# Nanobody replacements against a DUF4258 domain-containing protein

The target was a DUF4258 domain-containing protein from Gammaproteobacteria, possibly a single domain of a longer chain.

Target sequence: MLFSSHAKLRMQQRNISIRQVSNILTSRHSQFTESPHLTPSGDWKCNLQGIAAGDCIEVVLVLKRYEYDPSIFVVTVMIK

Starting nanobody (VHH): EVQLVESGGGLVQAGGSLRLSCVASGIYSFNAIIAWYRQPPGNERDWVATIVHMFSGDADSVKGRFTVSRDNAKNTLYLQMNSLEPEDTATYYCWDFTWLIWGQGTLVTVSS

In silico complex, binder last:
């Protein structure tokens, strides 16, 4: 799981851990605030929101599907 | 450790159907973001479909013919392939975006 410079800054400012973001991505209780879709740039994008360690967190992510090792790229994180 | 094992590959005639399975084992919490990839003979791996929780998306090359589903109780991901074409011949792999692991692959051969 890779993070943008913007996402890293937001996480530091808001005391959000990588573990909390990972919990949002893997929890069956997380809800889409933006359903998965292809962007014009060809990225498969979605937004997931849930509660992790008492924080309500929205994660904006894209899937890097065509990298040799495909990966999740976290674009930003928002506290609600 | 986590392992992914694909199964259900084989020889099928064009126009036929096949269902692939990807079973996770070990200390594996069924993760929300898993994909199917395929590698045609002599070519690079290519994305087929992804499932995120209850949503899925597929590549244009397989659009409408393939359906991804999961059974959380069995820790299993499925790929239902319909209306198969010879161009669908490939080794099919599952990929977990959280654990960053590949399965061993299962060969699908579609004859004309």
């Amino acid at each position: 799981m890779l993070f943008s410079s913007h996402a890293k800054l937001r996480m530091q400012q808001r005391n959000i851990s990588i573990r909390q973001v990972s919990n949002i991505l893997t929890s069956r209780h997380s809800q889409f605030t933006e359903s998965p879709h292809l962007t014009p740039s060809g990225d498969w994008k979605c937004n997931l929101q849930g509660i992790a360690a008492g924080d309500c967190i929205e994660v904006v992510l894209v899937l890097k599907r065509y990298e040799y090792d495909p990966s999740i790229f976290v674009v930003t994180v928002m506290i609600k | 450790e986590v392992q992914l094992v694909e199964s259900g590959g084989g020889l099928v005639q064009a126009g036929g159907s096949l269902r692939l399975s990807c079973v996770a084992s070990g200390i594996y919490s069924f993760n929300a973001i898993i994909a199917w990839y395929r590698q045609p003979p002599g070519n690079e791996r290519d994305w087929v479909a992804t499932i995120v929780h209850m949503f899925s998306g597929d590549a244009d090359s397989v659009k409408g013919r393939f359906t991804v589903s999961r059974d959380n109780a069995k820790n299993t991901l499925y790929l239902q392939m319909n209306s198969l074409e010879p161009e669908d011949t490939a080794t099919y792999y599952c990929w977990d975006f959280t654990w960053l692991i590949w399965g061993q692959g299962t060969l699908v051969t579609v004859s004309s």

Both chains were numbered sequentially, without an antibody numbering scheme. The site on the target spanned hydrophobic strand residues (including F32, W44, L63 and I72), a helix bearing L25 and T26, and loops carrying P36 and R65 through P70.

All structures and outcomes here were computed, and none was tested experimentally. Each variant carried replacements in the nanobody and was compared with the baseline, the best design up to that point.

## CDR2 and the target's strands

S56T altered a CDR2 serine that only grazed the target's W44. The change was computed to be neutral, so the baseline stayed. Threonine made the same marginal contact, suggesting that its extra methyl group had little to pack against.

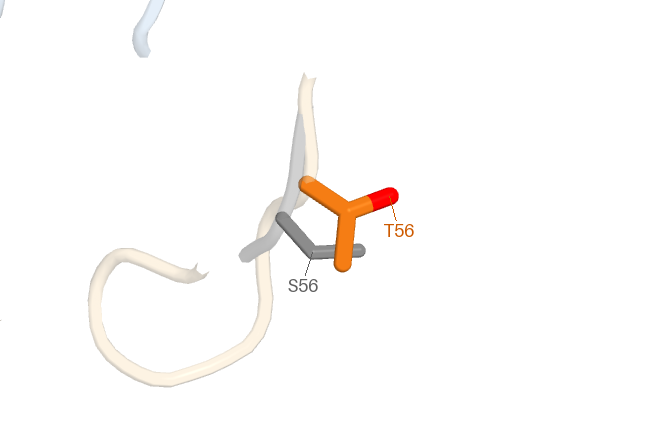
S56T, with no target residue near enough to draw; close-ups show old side chains in gray, new ones in orange and target residues in blue. These views use one predicted model apiece and draw its polar contacts as dashes; only those that persist from model to model count as bonds in the text.

In T50M/H53W/S56W, T50 had lain against the target's W44 and L63, while H53 had touched target F32 and hydrogen-bonded to the backbone of L25 and S27. S56 was peripheral. This variant was computed to be unfavorable and was dropped. It had no reliable binding pose, perhaps because three larger side chains crowded CDR2.

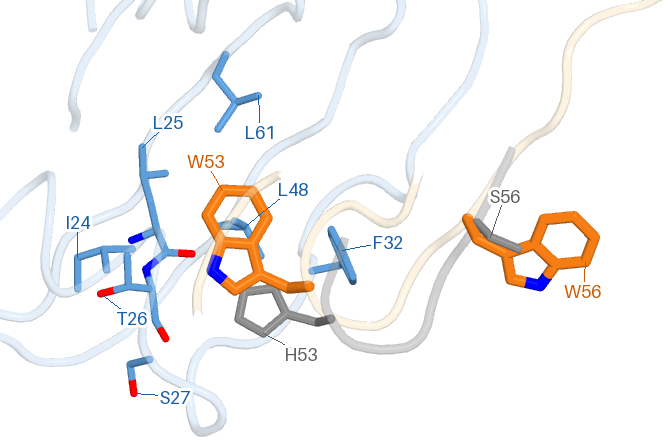
H53W and S56W overlaid on the earlier pose, near target L25, S27 and F32.

F97L replaced a CDR3 ring that rested on the target's L63, P70, S71 and I72. The prediction was unfavorable, and F97 stayed. The complex could not be placed with confidence. Since leucine is also hydrophobic, the patch probably needed the breadth and flatness of a ring.

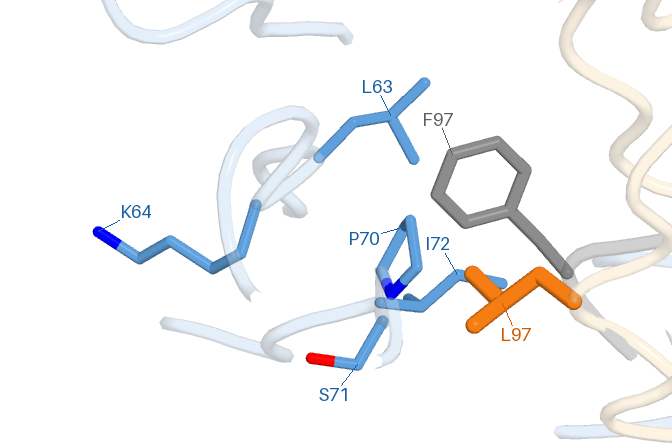
F97L overlaid on the earlier pose, near target L63, P70, S71 and I72.

N31D/F55L changed a CDR1 asparagine that brushed target T26 and a CDR2 ring lying on target F32 and P36. The pair, computed to be unfavorable, was set aside. With no dependable pose, the effects of the new charge and the lost ring could not be separated.

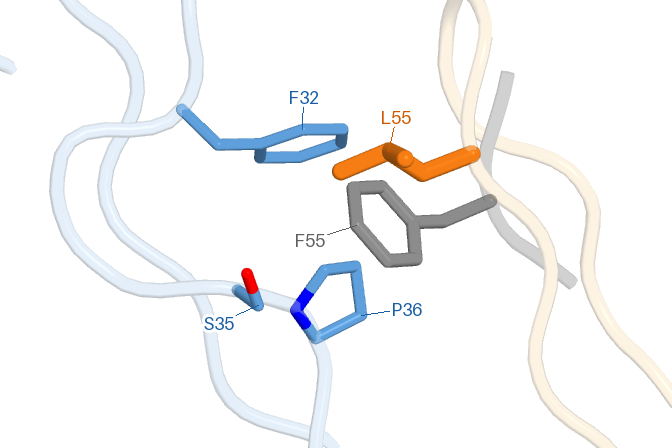
F55L beside target F32, S35 and P36.

V52F/F55V/F97Y involved V52, which touched the target's F32 and W44, along with F55 on target F32 and P36 and F97 on the patch around target P70. The combination was computed to be favorable and became the baseline. F52 kept valine's partners and reached the target's C46, L48 and L61, while V55 and Y97 preserved their predecessors' contacts. Fuller coverage of the hydrophobic strands was a plausible cause, although no replacement was tested alone.

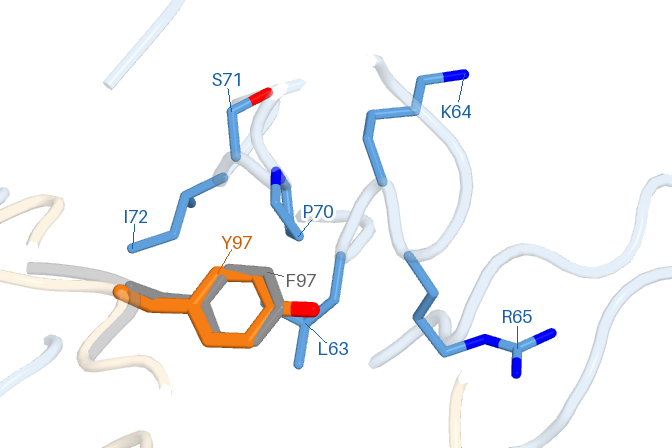
F97Y among target L63, P70, S71 and I72.

## CDR3, the P70 loop and neighboring contacts

Before I33M/V55W/W95D, I33 met the target's L63 and I72, and V55 its F32 and P36. W95 lay over target D69 and P70 and hydrogen-bonded to the P70 backbone. The outcome was computed to be strongly unfavorable, and the baseline held. No trustworthy pose emerged. Among other possible costs, aspartate removed a broad ring and might have been repelled by target D69.

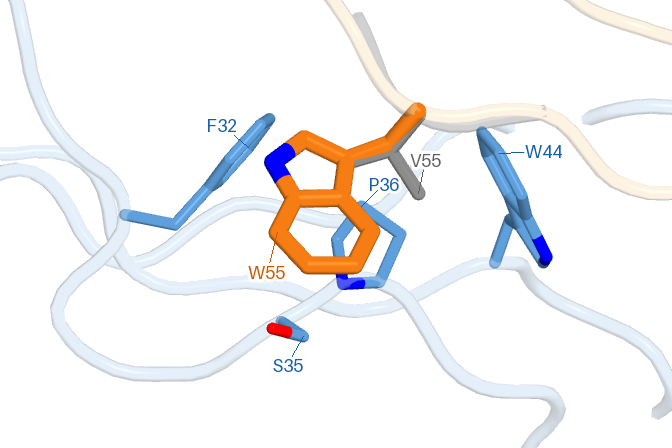
V55W overlaid on the earlier pose, near target F32, P36 and W44.

W95F/Y97D changed both CDR3 rings that contacted target P70, with Y97 also covering target L63, S71 and I72. This pair was discarded after a strongly unfavorable prediction, and its pose was unresolved. Phenylalanine lacks tryptophan's hydrogen-bond donor, and aspartate would put a charge on a largely nonpolar patch, so either may have contributed.

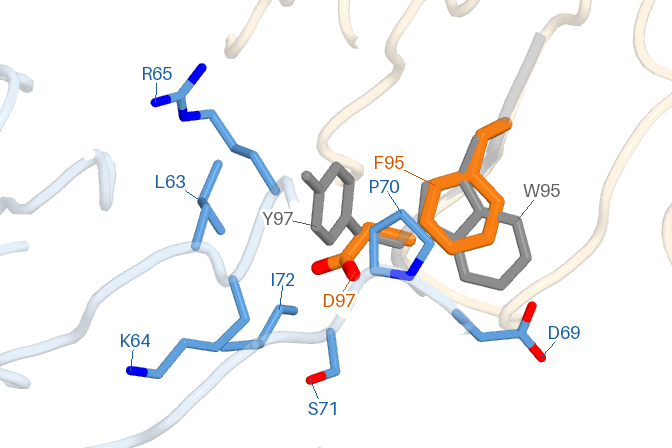
W95F and Y97D overlaid on the earlier pose, near target L63, D69, P70 and I72.

T50P/Y97F replaced a threonine touching target W44 and removed the hydroxyl from the ring beside target P70. The computed effect was unfavorable, leaving the baseline in place. Both positions kept their partners, but contacts shifted elsewhere, and H53 lost its hydrogen bond to target L25. Proline may have distorted CDR2, though the missing hydroxyl could also have mattered.

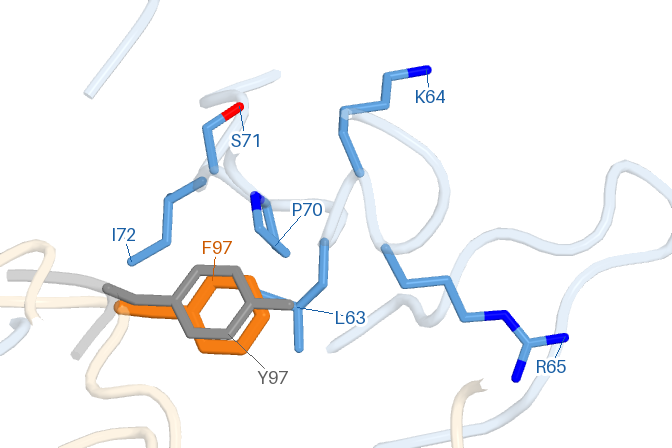
Y97F beside target L63, P70, S71 and I72.

## The surface around the target's F32 and W44

A32I/F52I/S56M altered the nanobody's A32, which touched target T26, the peripheral S56, and F52, which spanned target F32, W44, C46, L48 and L61. It was computed to be highly unfavorable and was not kept. The pose was uncertain, but isoleucine probably could not cover the ring's footprint, and the two enlargements may have added crowding.

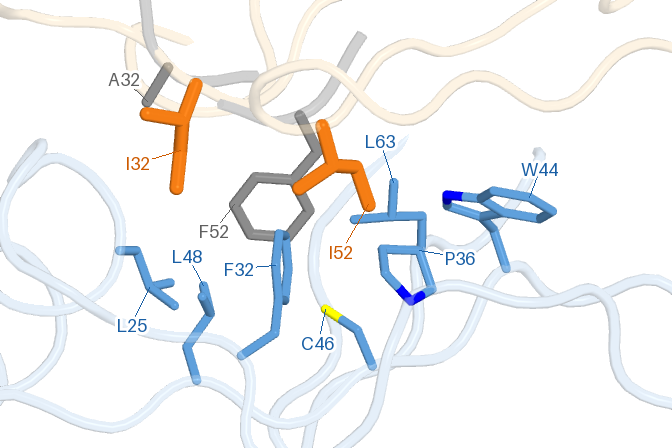
F52I and A32I near target L25, F32, W44, C46 and L48.

G57M added a side chain where glycine had scarcely reached the target's W44. This single replacement was computed to be favorable and was carried forward. Methionine packed against target P36, W44 and L63, and framework W47 also reached target W44, while I33, T50 and F52 gave up some packing. The flexible, nonpolar chain seemed to fill space that glycine had left open.

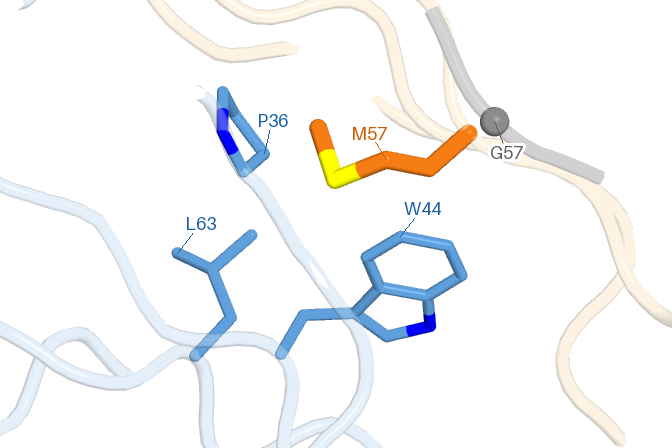
G57M among target P36, W44 and L63.

In F52Y/Y97R/L100F, F52 had rested on the target's F32, C46, L48 and L61, and Y97 on its P70, S71 and I72. L100 had only skimmed target P70. A large unfavorable effect was computed, so the baseline remained. Y52 hydrogen-bonded to the target's L25 backbone but left F32, C46 and L61. R97 formed a salt bridge with target D69 and a hydrogen bond to P70, and F100 found no stable partner. The new polar contacts apparently did not repay the lost ring packing.

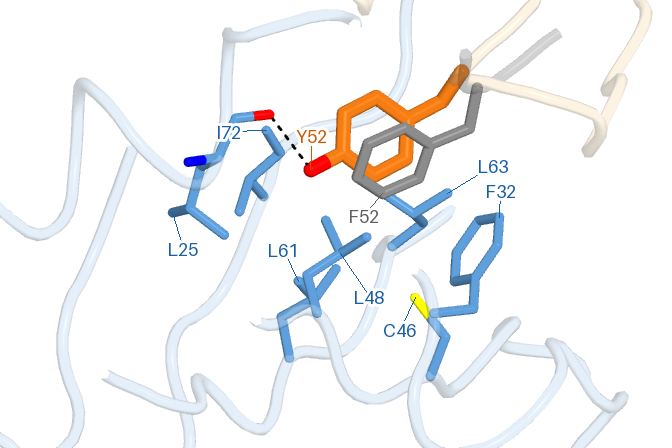
F52Y near target L25, F32, L48, L63 and I72.

F52R/D58N replaced the same ring on the target's strands, plus an aspartate at the edge of target W44. It was computed to be strongly unfavorable and went no further. R52 hydrogen-bonded to the target's S27 backbone and retained F32 and L48, but lost C46 and L61. N58 had no steady contact. A charged group likely suited this hydrophobic surface poorly.

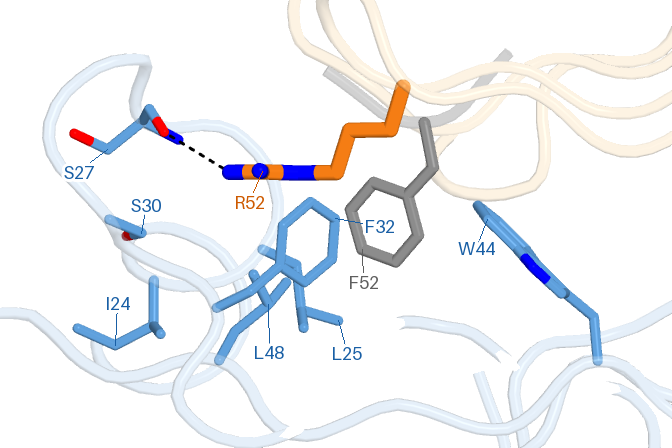
F52R near target S27, F32, W44 and L48.

M57W/Y97H changed the methionine on target P36, W44 and L63 and the tyrosine on target P70, S71 and I72. The prediction was highly unfavorable, and both original residues stayed. No credible pose was found. Tryptophan may have been too bulky for its space, or histidine too small and polar for its patch.

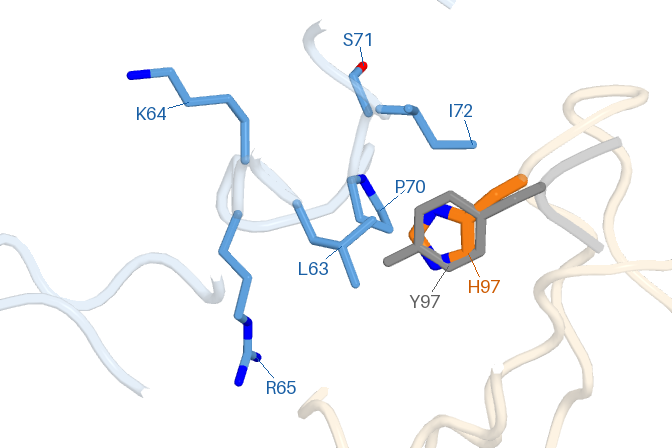
Y97H near target L63, P70, S71 and I72.

## The CDR3 tip and CDR1

T98L/L100R altered two CDR3 residues that made only glancing contact, with the target's T26 and P70 respectively. Together they were computed to be favorable and formed the next baseline. L98 packed on target I72, R100 hydrogen-bonded to the target's P70 backbone, and Y97 touched target L63. The benefit may have come from adding contacts while keeping the existing rings, though the share of each replacement was unknown.

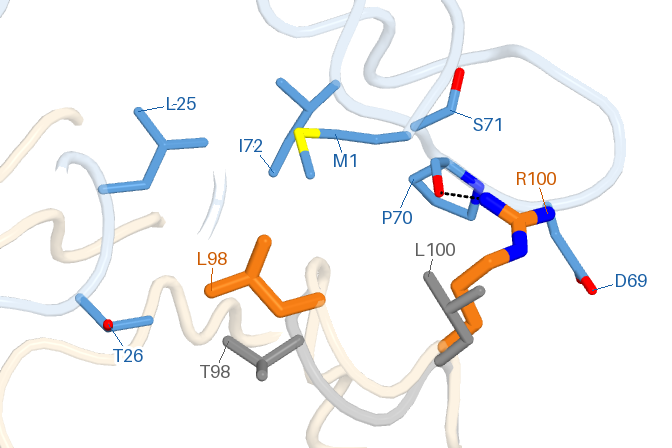
T98L and L100R near target T26, D69, P70 and I72.

For F30D/S56T/W99R, only F30 had a steady partner, the target's R28. The computed result was essentially unchanged, and the baseline was retained. None of the new residues held a contact, so D30 formed no lasting salt bridge with target R28. These positions appeared to contribute little.

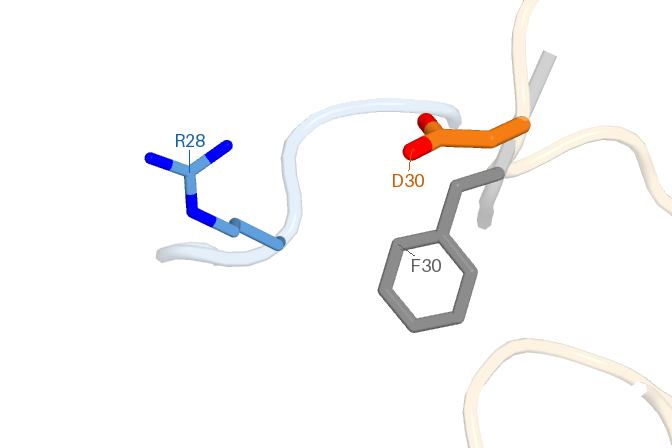
F30D beside target R28.

S29I/A32R changed two CDR1 residues that had no persistent target contact in this baseline. The variant was computed to be unfavorable and was dropped. I29 found no partner and R32 just brushed target T26, while I33 lost target I72 and W47 lost target Y66. The added bulk may have disturbed how the nanobody sat.

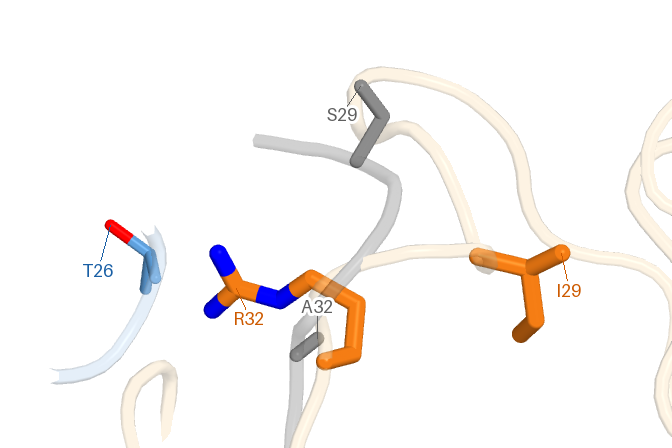
A32R and S29I near target T26.

## Contacts at the target's P36 and P70

M57T/D58A/R100L replaced the methionine spanning target P36, W44 and L63, the aspartate grazing target W44, and the arginine bonded to target P70. An unfavorable effect was computed, so the baseline stood. T57 reached only target W44, A58 had no stable contact, and L100 lost the hydrogen bond. Neighbors recovered some packing, but evidently too little to compensate.

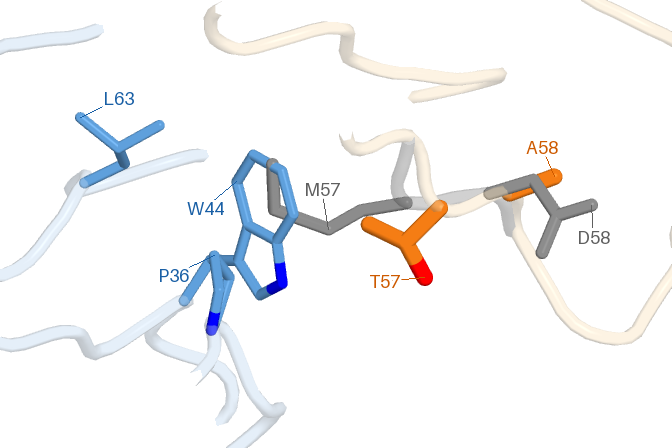
M57T and D58A near target P36, W44 and L63.

In Y28N/V55P/Y97F, Y28 had lightly touched target T26, V55 had packed on target F32 and P36, and Y97 had covered target L63, P70, S71 and I72. Computed to be strongly unfavorable, the variant was not adopted. The pose shifted: N28 and P55 held no contacts, and both F97 and R100 lost target P70. Proline may have reshaped CDR2, but the other replacements could not be excluded as causes.

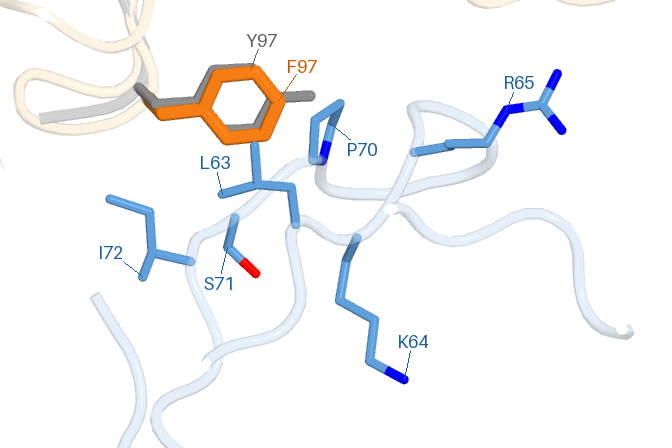
Y97F near target L63, P70, S71 and I72.

Y28D/N31S/M57K changed two CDR1 residues with little or no contact, plus the methionine on target P36, W44 and L63. The outcome was computed to be unfavorable, and the baseline stayed. D28 and S31 had no steady partners. K57 kept target P36 and W44 and hydrogen-bonded to the P36 backbone, but lost L63. Lysine's charged tip probably suited this nonpolar space less well than methionine.

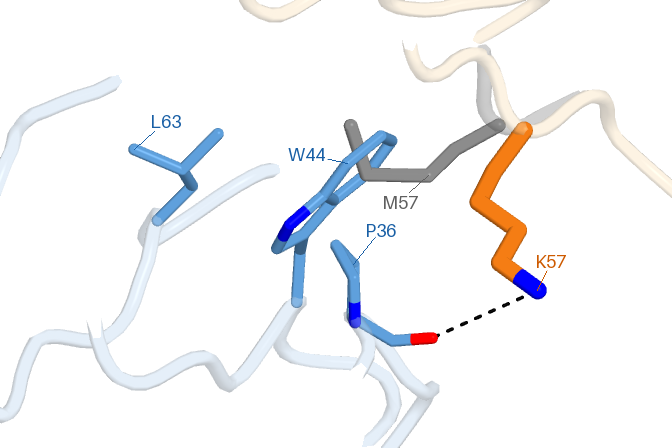
M57K among target P36, W44 and L63.

## What the predictions favored

The best design carried V52F/F55V/G57M/F97Y/T98L/L100R. It was computed to be far more favorable than the start, with a confidently predicted interface.

Final nanobody: EVQLVESGGGLVQAGGSLRLSCVASGIYSFNAIIAWYRQPPGNERDWVATIFHMVSMDADSVKGRFTVSRDNAKNTLYLQMNSLEPEDTATYYCWDYLWRIWGQGTLVTVSS

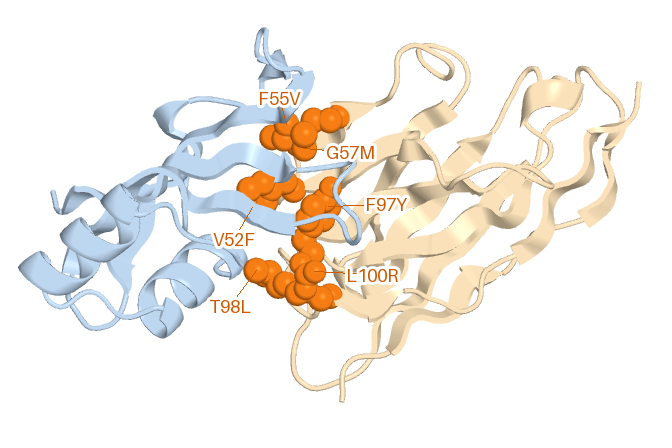
The final complex, with the target in pale blue, the nanobody in pale orange and side chains that differ from the start as orange spheres.

The predictions favored nonpolar coverage of the target's strands by CDR2: phenylalanine at 52 against target F32, C46, L48 and L61, and methionine at 57 against target P36, W44 and L63. Valine sufficed at 55 in that setting.

Around the target's P70, they favored tryptophan at 95 and a six-membered aromatic ring at 97, tyrosine in the best design. Leucine at 98 and arginine at 100 added packing and a backbone hydrogen bond. Framework Y37, W47 and W102 supported the target's R65 to P70 loop, but were never varied.

Variants with charges at 52, 57, 95 or 97, or with proline or tryptophan added to CDR2, were computed to be unfavorable, although each carried other replacements. The predictions therefore favored keeping hydrophobic packing intact and adding polar contacts at its edge, and argued against trading that packing for a hydrogen bond or salt bridge.